Substitutions in a nanobody modelled against the mRNA interferase HigB

The nanobody covered a largely helical surface of HigB from Endozoicomonas, where exposed hydrophobic side chains lay among acidic and basic ones, bordered by loops and a short stretch of strand. All structures and binding effects described here were computed, and none was measured.

Target sequence: MHIIAKKKFVEATQKHPRYADAIMETYQVLSKGSFTDTHVLQRIFKSLERFRYDKDAYIIDISGNHMRLIGIFYFKSQKVFIKHIVDHKEYDQIIKRCRKGGKL

Starting nanobody sequence: QVQLQESGGGLVQAGGSLRLSCAASGRDFSDFTIGWFRQAPGKEREFVAAINLKVGVTKYVDSVKGRFTISRDNSKNTVYLEMNSLKPEDTAVYYCGALEGFPSGISNPEIYEYWGQGTQVTVSS

The two are predicted to dock like this:
């Protein structure tokens, strides 16, 4: 898929160096792969979940539950917009914001 | 019946080369990761290299980087491990394993669903 943007992955590896290999592995799989729908994507990423507060947003766990990627997936155009790559603490803050009608 | 079959093991001198093959059959493996592991006598099975058959992403243990190359031929459902610059420390039984997808922890043998019988690789000094 076309990833917008690789910069989000690079920034996440700098902030979370312990998980850098797992973060960049996720980038490589998304970048090299073609995924026609969520079922095909979930066969590669078993943790795939829909993000409740945005219809095209999905969550992928990185390194178990230590890190989470939130992205907007356009399967027809094979594009993904990376919104966040964060630990569970920052993920909870994002959830709280989105429950109150805040921006993803 | 699901089968993984290794081949290409043998005896070689240090500095030599071998090519291992892992042939997968009995189900659809198109989304699977195929991993090579090795086990020396009295030791636990350790990760060597893996490749995902759908996306072609690879992973290697550091001790084999630059010496071993993992590759795939999806038309034959076969994975190859090209082993160059072999050392006595590479002596082991080599196993291929299969697991669905590309989850975190592909270097952990416990998450693999299917295993082959193994092929002996012996590197003499």

Numbering is sequential along each chain and follows no antibody scheme. Each step modified the parent sequence, meaning the best design up to that point, and was compared with it.

Step 1. After substitution of Phe102 to Ile in CDR3, the interface was predicted to be far less stable. Phe102 had rested against target Val29, its backbone hydrogen-bonded to that of target Ile44, whereas the variant could not be placed reliably. Hydrophobicity alone seemed insufficient, perhaps because a branched chain cannot reproduce a broad, flat ring. Phe102 was retained.

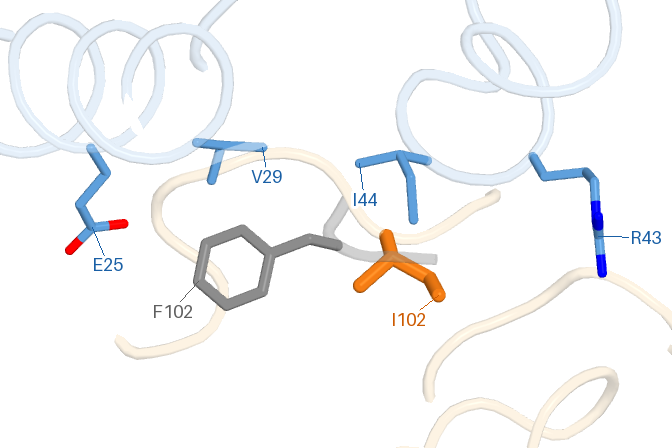
Phe102 to Ile near target Glu25, Val29, Arg43 and Ile44, with the old side chain gray, the new one orange and target residues blue. These views use one predicted model apiece and draw its polar contacts as dashes; the description keeps to bonds found in a majority of the models.

Step 2. With Lys54 changed to Met in CDR2, the binder appeared to outbind the parent sequence in the model. Lys54 had lain against target Ile44, and Met reached Val40 as well, probably suiting this nonpolar patch because it is flexible but uncharged. Binder Val55 also gained contact with Ile44, while binder Asp28 and Ser30 formed a salt bridge and a hydrogen bond, respectively, with target Arg43. Met54 was carried forward.

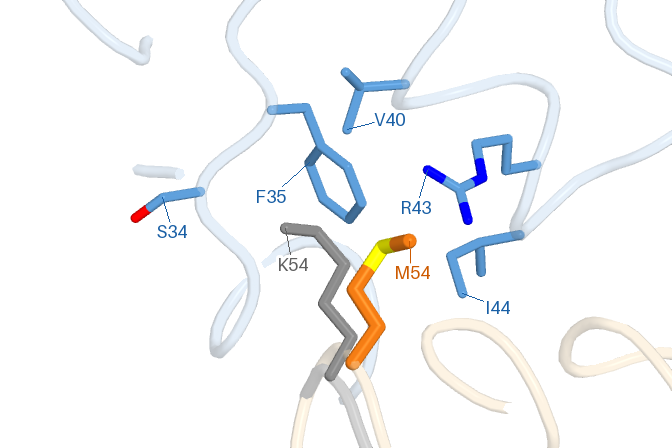
Lys54 to Met, with target Phe35, Val40, Arg43 and Ile44.

Step 3. Substitution of Val55 to Thr in CDR2 strongly disfavored predicted binding. Val55 had nestled among target Val29, Lys32, Gly33, Phe35 and Ile44, and no dependable binding mode emerged for Thr. Because the two residues are similar in shape, the likely cost was a hydroxyl in mostly nonpolar surroundings. Val55 was kept.

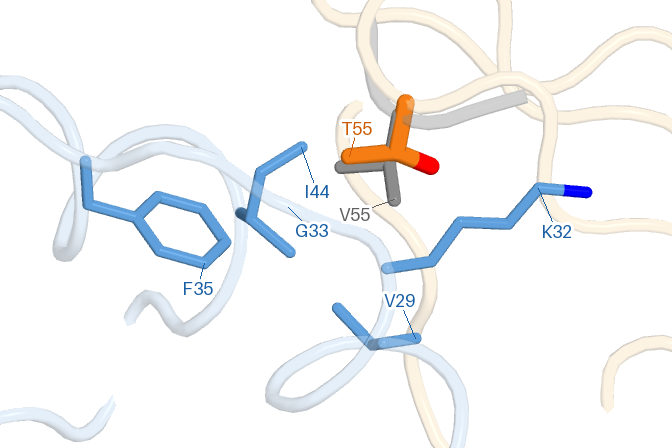
Val55 to Thr, overlaid on the parent pose, with target Val29, Lys32, Phe35 and Ile44.

Step 4. The modelled interface was much less stable after Lys59 to Glu in CDR2. Lys59 had lain along target Glu25 and formed a salt bridge with it. The variant had no well-defined position, plausibly because the reversal would bring like charges together, and it was discarded.

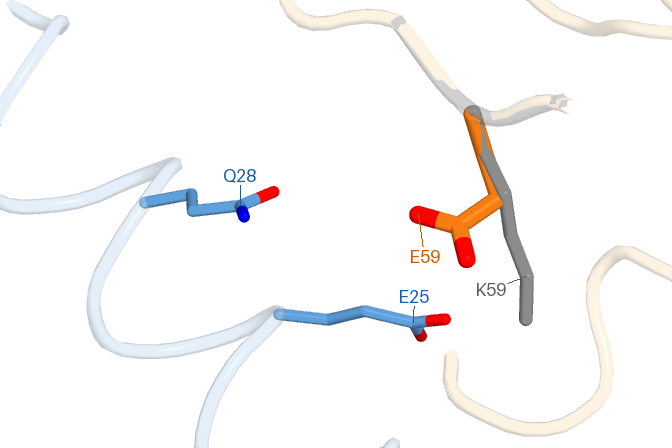
Lys59 to Glu, overlaid on the parent pose, with target Glu25 and Gln28.

Step 5. With Gly56 replaced by Ser in CDR2, the binder was predicted to underperform the parent sequence. The glycine backbone had hydrogen-bonded to target Lys32. Ser made no persistent contact, and binder Val55 lost its hold on target Lys32 and Ile44. The loop may need a backbone conformation most accessible to glycine, which was retained.

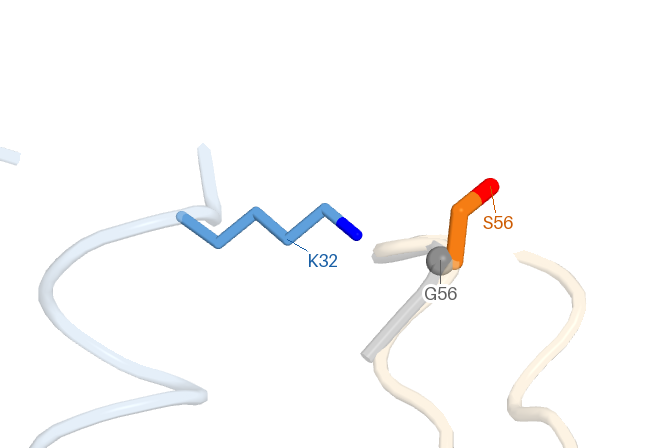
Gly56 to Ser, with target Lys32.

Step 6. Val57 to Thr, also in CDR2, heavily disfavored computed binding. Val57 had sat against Gln28, Val29 and Lys32 on a target helix, but the variant's placement was uncertain. A hydroxyl probably made a poor replacement for a methyl group against these side chains. The parent sequence stood.

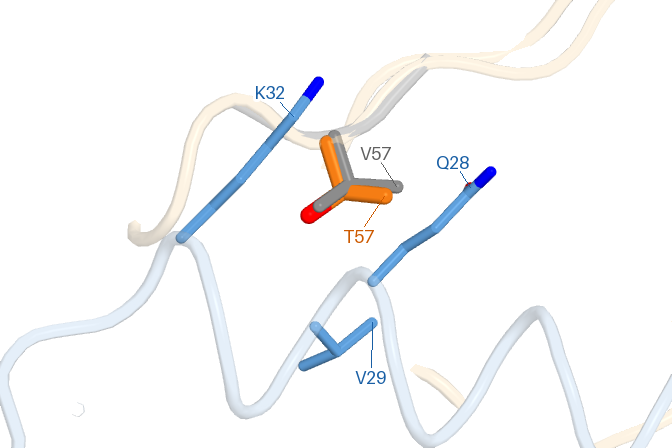
Val57 to Thr, with target Gln28, Val29 and Lys32.

Step 7. After Val55 to Lys together with Val57 to Met, the interface was predicted to be far less stable. Both valines had touched target Val29 and Lys32, and the variant found no reliable orientation. Lys would bring charge to a hydrophobic site and Met would add length, but this step could not separate their effects. Neither was kept.

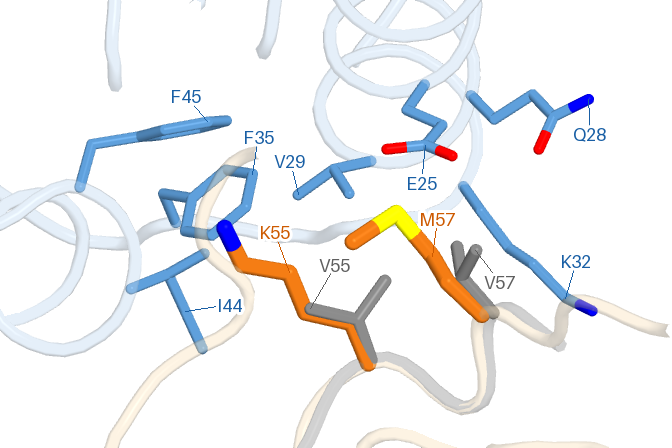
Val55 to Lys and Val57 to Met, overlaid on the parent pose, with target Gln28, Val29, Lys32, Phe35 and Ile44.

Step 8. With Asp28 to Tyr in CDR1 and Val55 to Ile in CDR2, the modelled binder underperformed the parent sequence. Tyr28 gave up the salt bridge to target Arg43 and found no lasting partner. Ile55 kept only target Phe35 and Ile44 from the valine's contacts. Binder Gly56, Val57 and Lys59 also lost interactions with the helix, although binder Gly105 and Ile106 gained contact with target Glu25. Either substitution could have been responsible, and both were dropped.

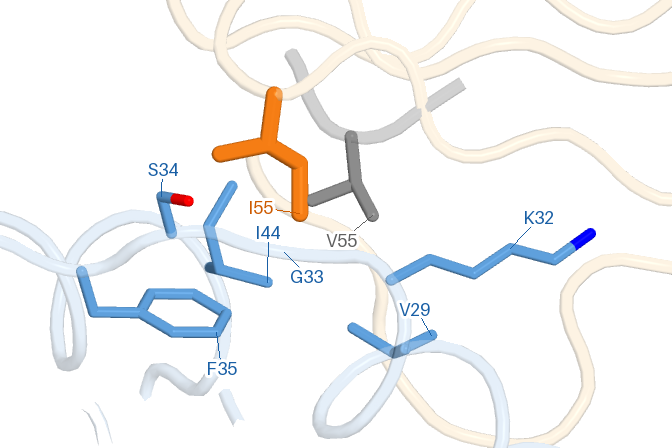
Val55 to Ile, with target Val29, Lys32, Phe35 and Ile44.

Step 9. Val57 to Met on its own strongly disfavored predicted binding. The valine's contacts with target Gln28, Val29 and Lys32 gave way to an unresolved binding mode, suggesting that this site required compactness as well as hydrophobicity. This substitution alone could have accounted for step 7, leaving the effect of Lys55 unknown. Val57 remained.

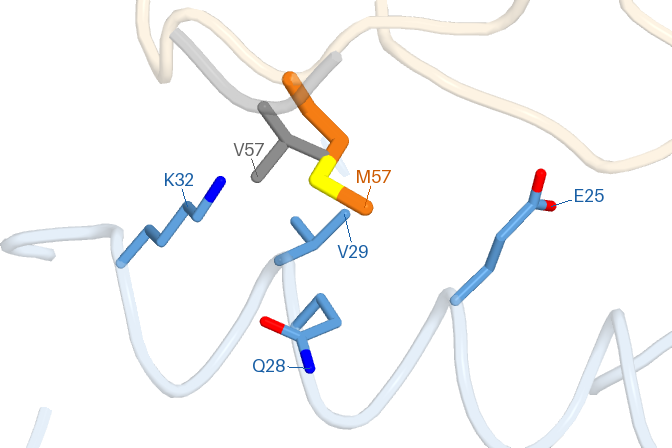
Val57 to Met, with target Glu25, Gln28, Val29 and Lys32.

Step 10. The computed interface was less stable after Gly56 to Val. The backbone hydrogen bond to target Lys32 disappeared, as did the contacts of binder Val55 with target Val29 and Lys32 and the salt bridge from binder Asp28 to target Arg43. Polar and nonpolar replacements had now behaved alike, consistent with a conformational role for Gly56, which was kept.

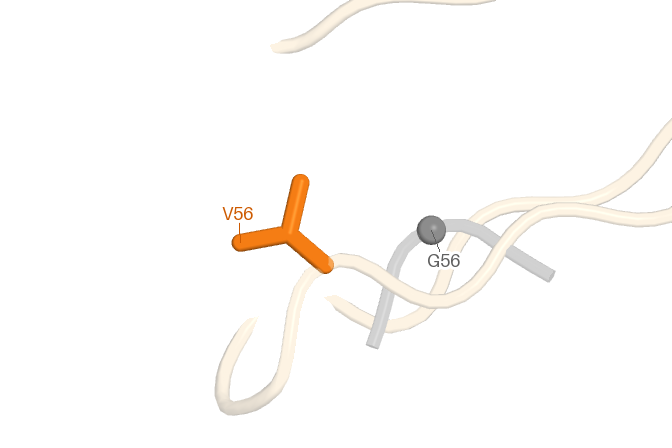
Gly56 to Val, with no target residue near enough to be drawn.

Step 11. With Val55 changed to Trp, the binder was predicted to fall far short of the parent sequence. No trustworthy complex was obtained. The bulky indole probably exceeded the space that valine had occupied between target Val29, Phe35 and Ile44, and the substitution was rejected.

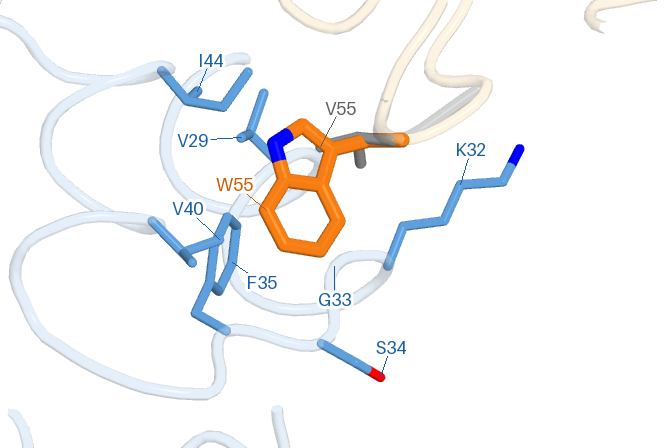
Val55 to Trp, overlaid on the parent pose, with target Val29, Phe35, Val40 and Ile44.

Step 12. Val57 to Glu greatly disfavored modelled binding. Although Glu might in principle pair with target Lys32, the variant had no settled position. Placing a longer, charged side chain against target Val29 and near Glu25 was probably costly. Val57 was again retained.

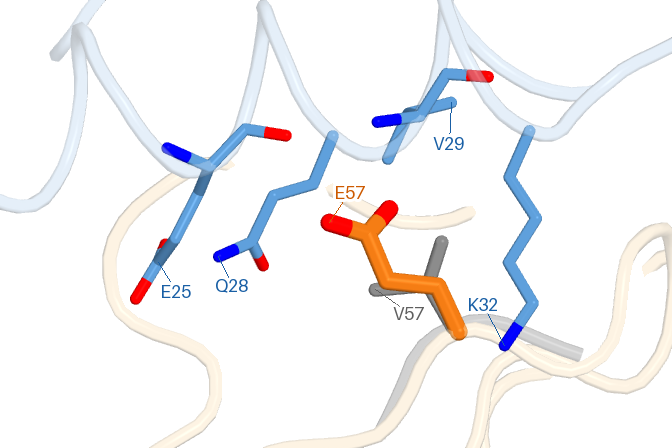
Val57 to Glu, overlaid on the parent pose, with target Glu25, Gln28, Val29 and Lys32.

Step 13. After Ser104 to Leu in CDR3, the predicted interface was far less stable. Ser104 had touched target Ser63 and hydrogen-bonded to its backbone, whereas the variant could not be positioned with confidence. Leu lacks the hydroxyl and is larger, and either difference may have mattered. Ser104 stayed.

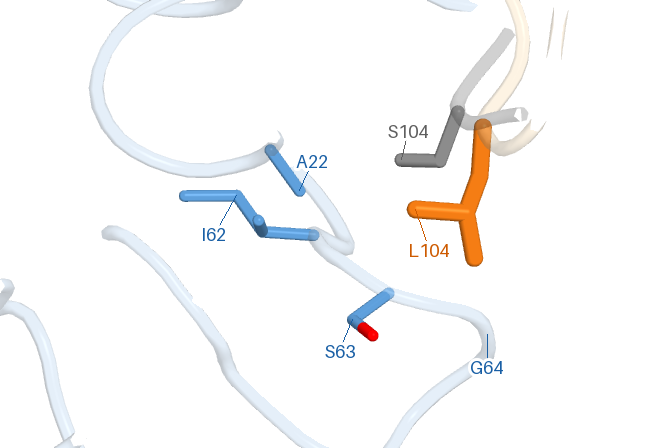
Ser104 to Leu, with target Ala22, Ile62, Ser63 and Gly64.

Step 14. With Lys59 replaced by Ser, the binder was expected to bind much more weakly than the parent sequence. No consistent binding mode was found. Ser could supply neither the charge nor the hydrocarbon chain that Lys had presented to target Glu25, so the step did not show which loss mattered. It was not carried forward.

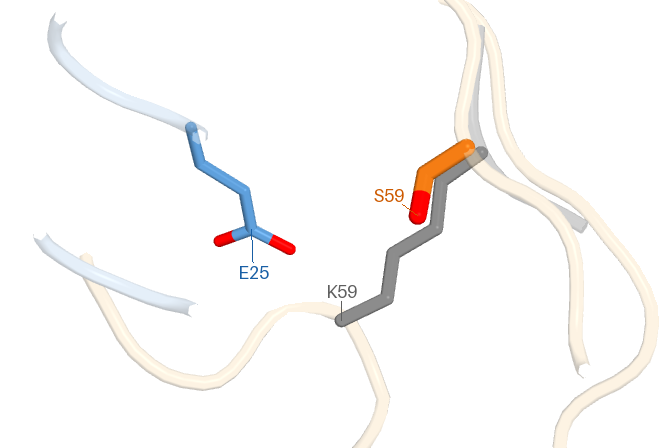
Lys59 to Ser, with target Glu25.

Step 15. Lys59 to Ile favored predicted binding. Ile gave up the salt bridge to target Glu25 and only grazed Gln28. Binder Gly105 and Ile106 engaged Glu25 instead, through a backbone hydrogen bond and packing, respectively, and the backbone of binder Thr58 bonded to target Lys32. Binder Val55 meanwhile lost contact with target Val29, Lys32 and Gly33. The salt bridge was therefore dispensable, and comparison with Ser and Glu suggested that nonpolar bulk without negative charge mattered more. Ile59 joined the parent sequence.

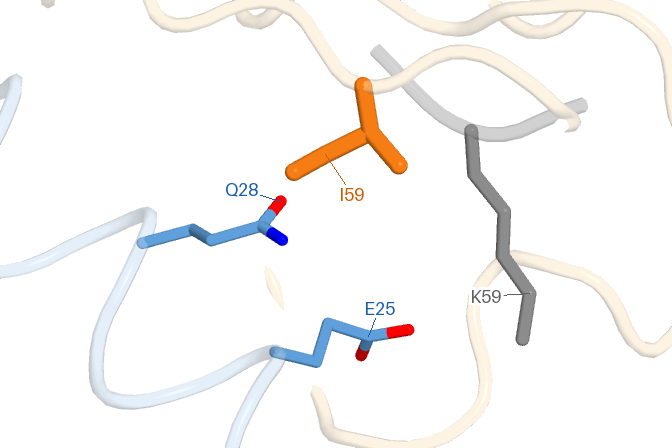
Lys59 to Ile, with target Glu25 and Gln28.

Step 16. The modelled interface was much less stable after Ile106 to Leu in CDR3. Ile106 had rested on target Glu25, but Leu held no stable contact. The bond from binder Thr58 to target Lys32 was lost, although binder Phe102 and Ser104 gained packing against target Glu25 and Ser63, respectively. Side-chain branching may have influenced the loop's shape, but the contacts did not explain so large an effect. Ile106 was kept.

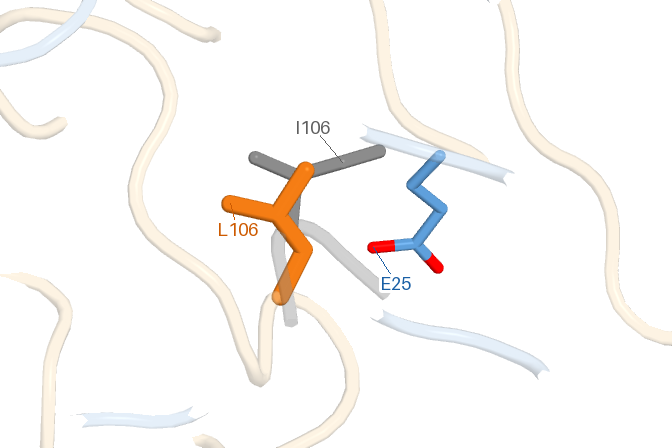
Ile106 to Leu, with target Glu25.

Step 17. With Pro103 to Ala and Ser107 to Pro, both in CDR3, the binder was predicted to outbind the parent sequence. Pro103 had only brushed target Glu25 and Ile44, and Ser107 only Glu25. Neither replacement made sustained contact, but the nanobody shifted on the target. Binder Val55 regained target Val29 and Lys32, and binder Val57 met Gln28, while binder Ser30 and Asp31 lost interactions with target Arg43, and Asp31 a salt bridge with Lys46. Relocating the proline may have reshaped the loop, though neither substitution could be credited alone. Both were carried forward.

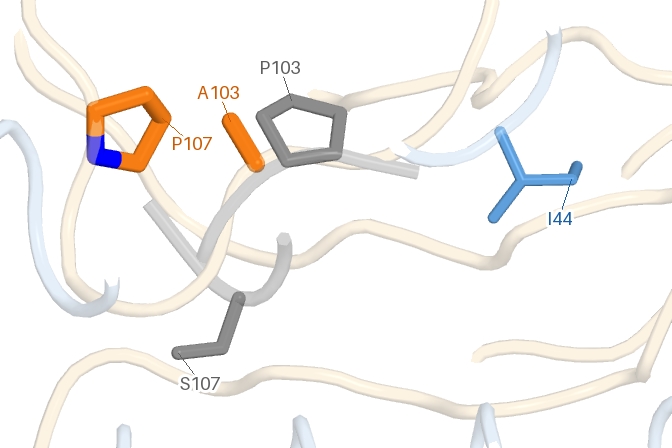
Pro103 to Ala and Ser107 to Pro, with target Ile44.

Step 18. Asp31 to Glu in CDR1 had an essentially neutral influence on computed binding. Asp31 had made only marginal contact with target Arg43 and Ile44, whereas the longer Glu lay against both and formed a salt bridge with Arg43. The added contacts brought no evident benefit, possibly because exposed ion pairs compete with water. Asp31 was retained.

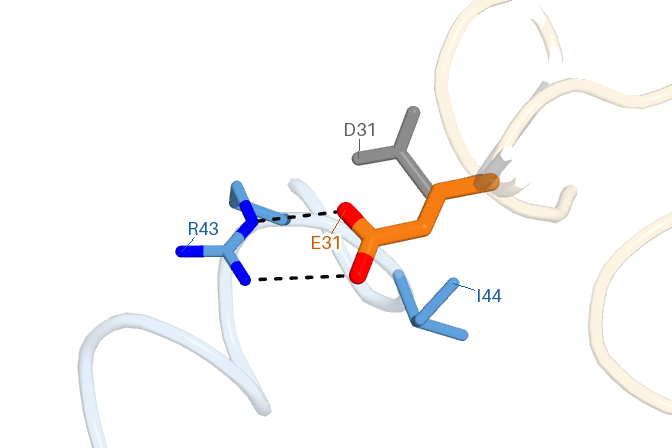
Asp31 to Glu, with target Arg43 and Ile44.

The best design was that of step 17, which carried Lys54 to Met, Lys59 to Ile, Pro103 to Ala and Ser107 to Pro. It was predicted to bind far better than the starting nanobody, and its interface was modelled with confidence.

Final nanobody sequence: QVQLQESGGGLVQAGGSLRLSCAASGRDFSDFTIGWFRQAPGKEREFVAAINLMVGVTIYVDSVKGRFTISRDNSKNTVYLEMNSLKPEDTAVYYCGALEGFASGIPNPEIYEYWGQGTQVTVSS

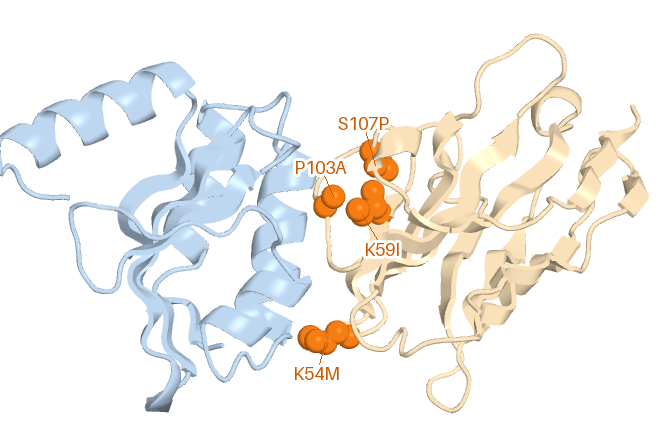
The final complex, with the target pale blue, the binder pale orange and side chains that differ from the start as orange spheres.

Overall, the predictions favored closely fitted nonpolar side chains against this surface of HigB. In CDR2, these were flexible Met54 on target Ile44, compact Val55 and Val57 around target Gln28, Val29 and Lys32, and Ile59 on target Glu25, with glycine preserved at binder position 56. In CDR3, they favored aromatic Phe102 against target Glu25 and Val29, its backbone bonded to target Ile44, and small, polar Ser104 bonded to the backbone of target Ser63. Ile was preferred to Leu at binder position 106, and Ala103 with Pro107 was favored as a pair.

Salt bridges from binder Glu100 to target Lys46 and from framework Lys65 to target Asp21 were present in the final model but untested, as was the like-charge approach of binder Asp62 to target Asp21. An added salt bridge to target Arg43 offered no clear gain. The predictions argued against polar or oversized residues at binder positions 55 and 57, side chains at 56, acidic or small polar residues at 59, loss of the ring at 102 and hydrophobic bulk at 104.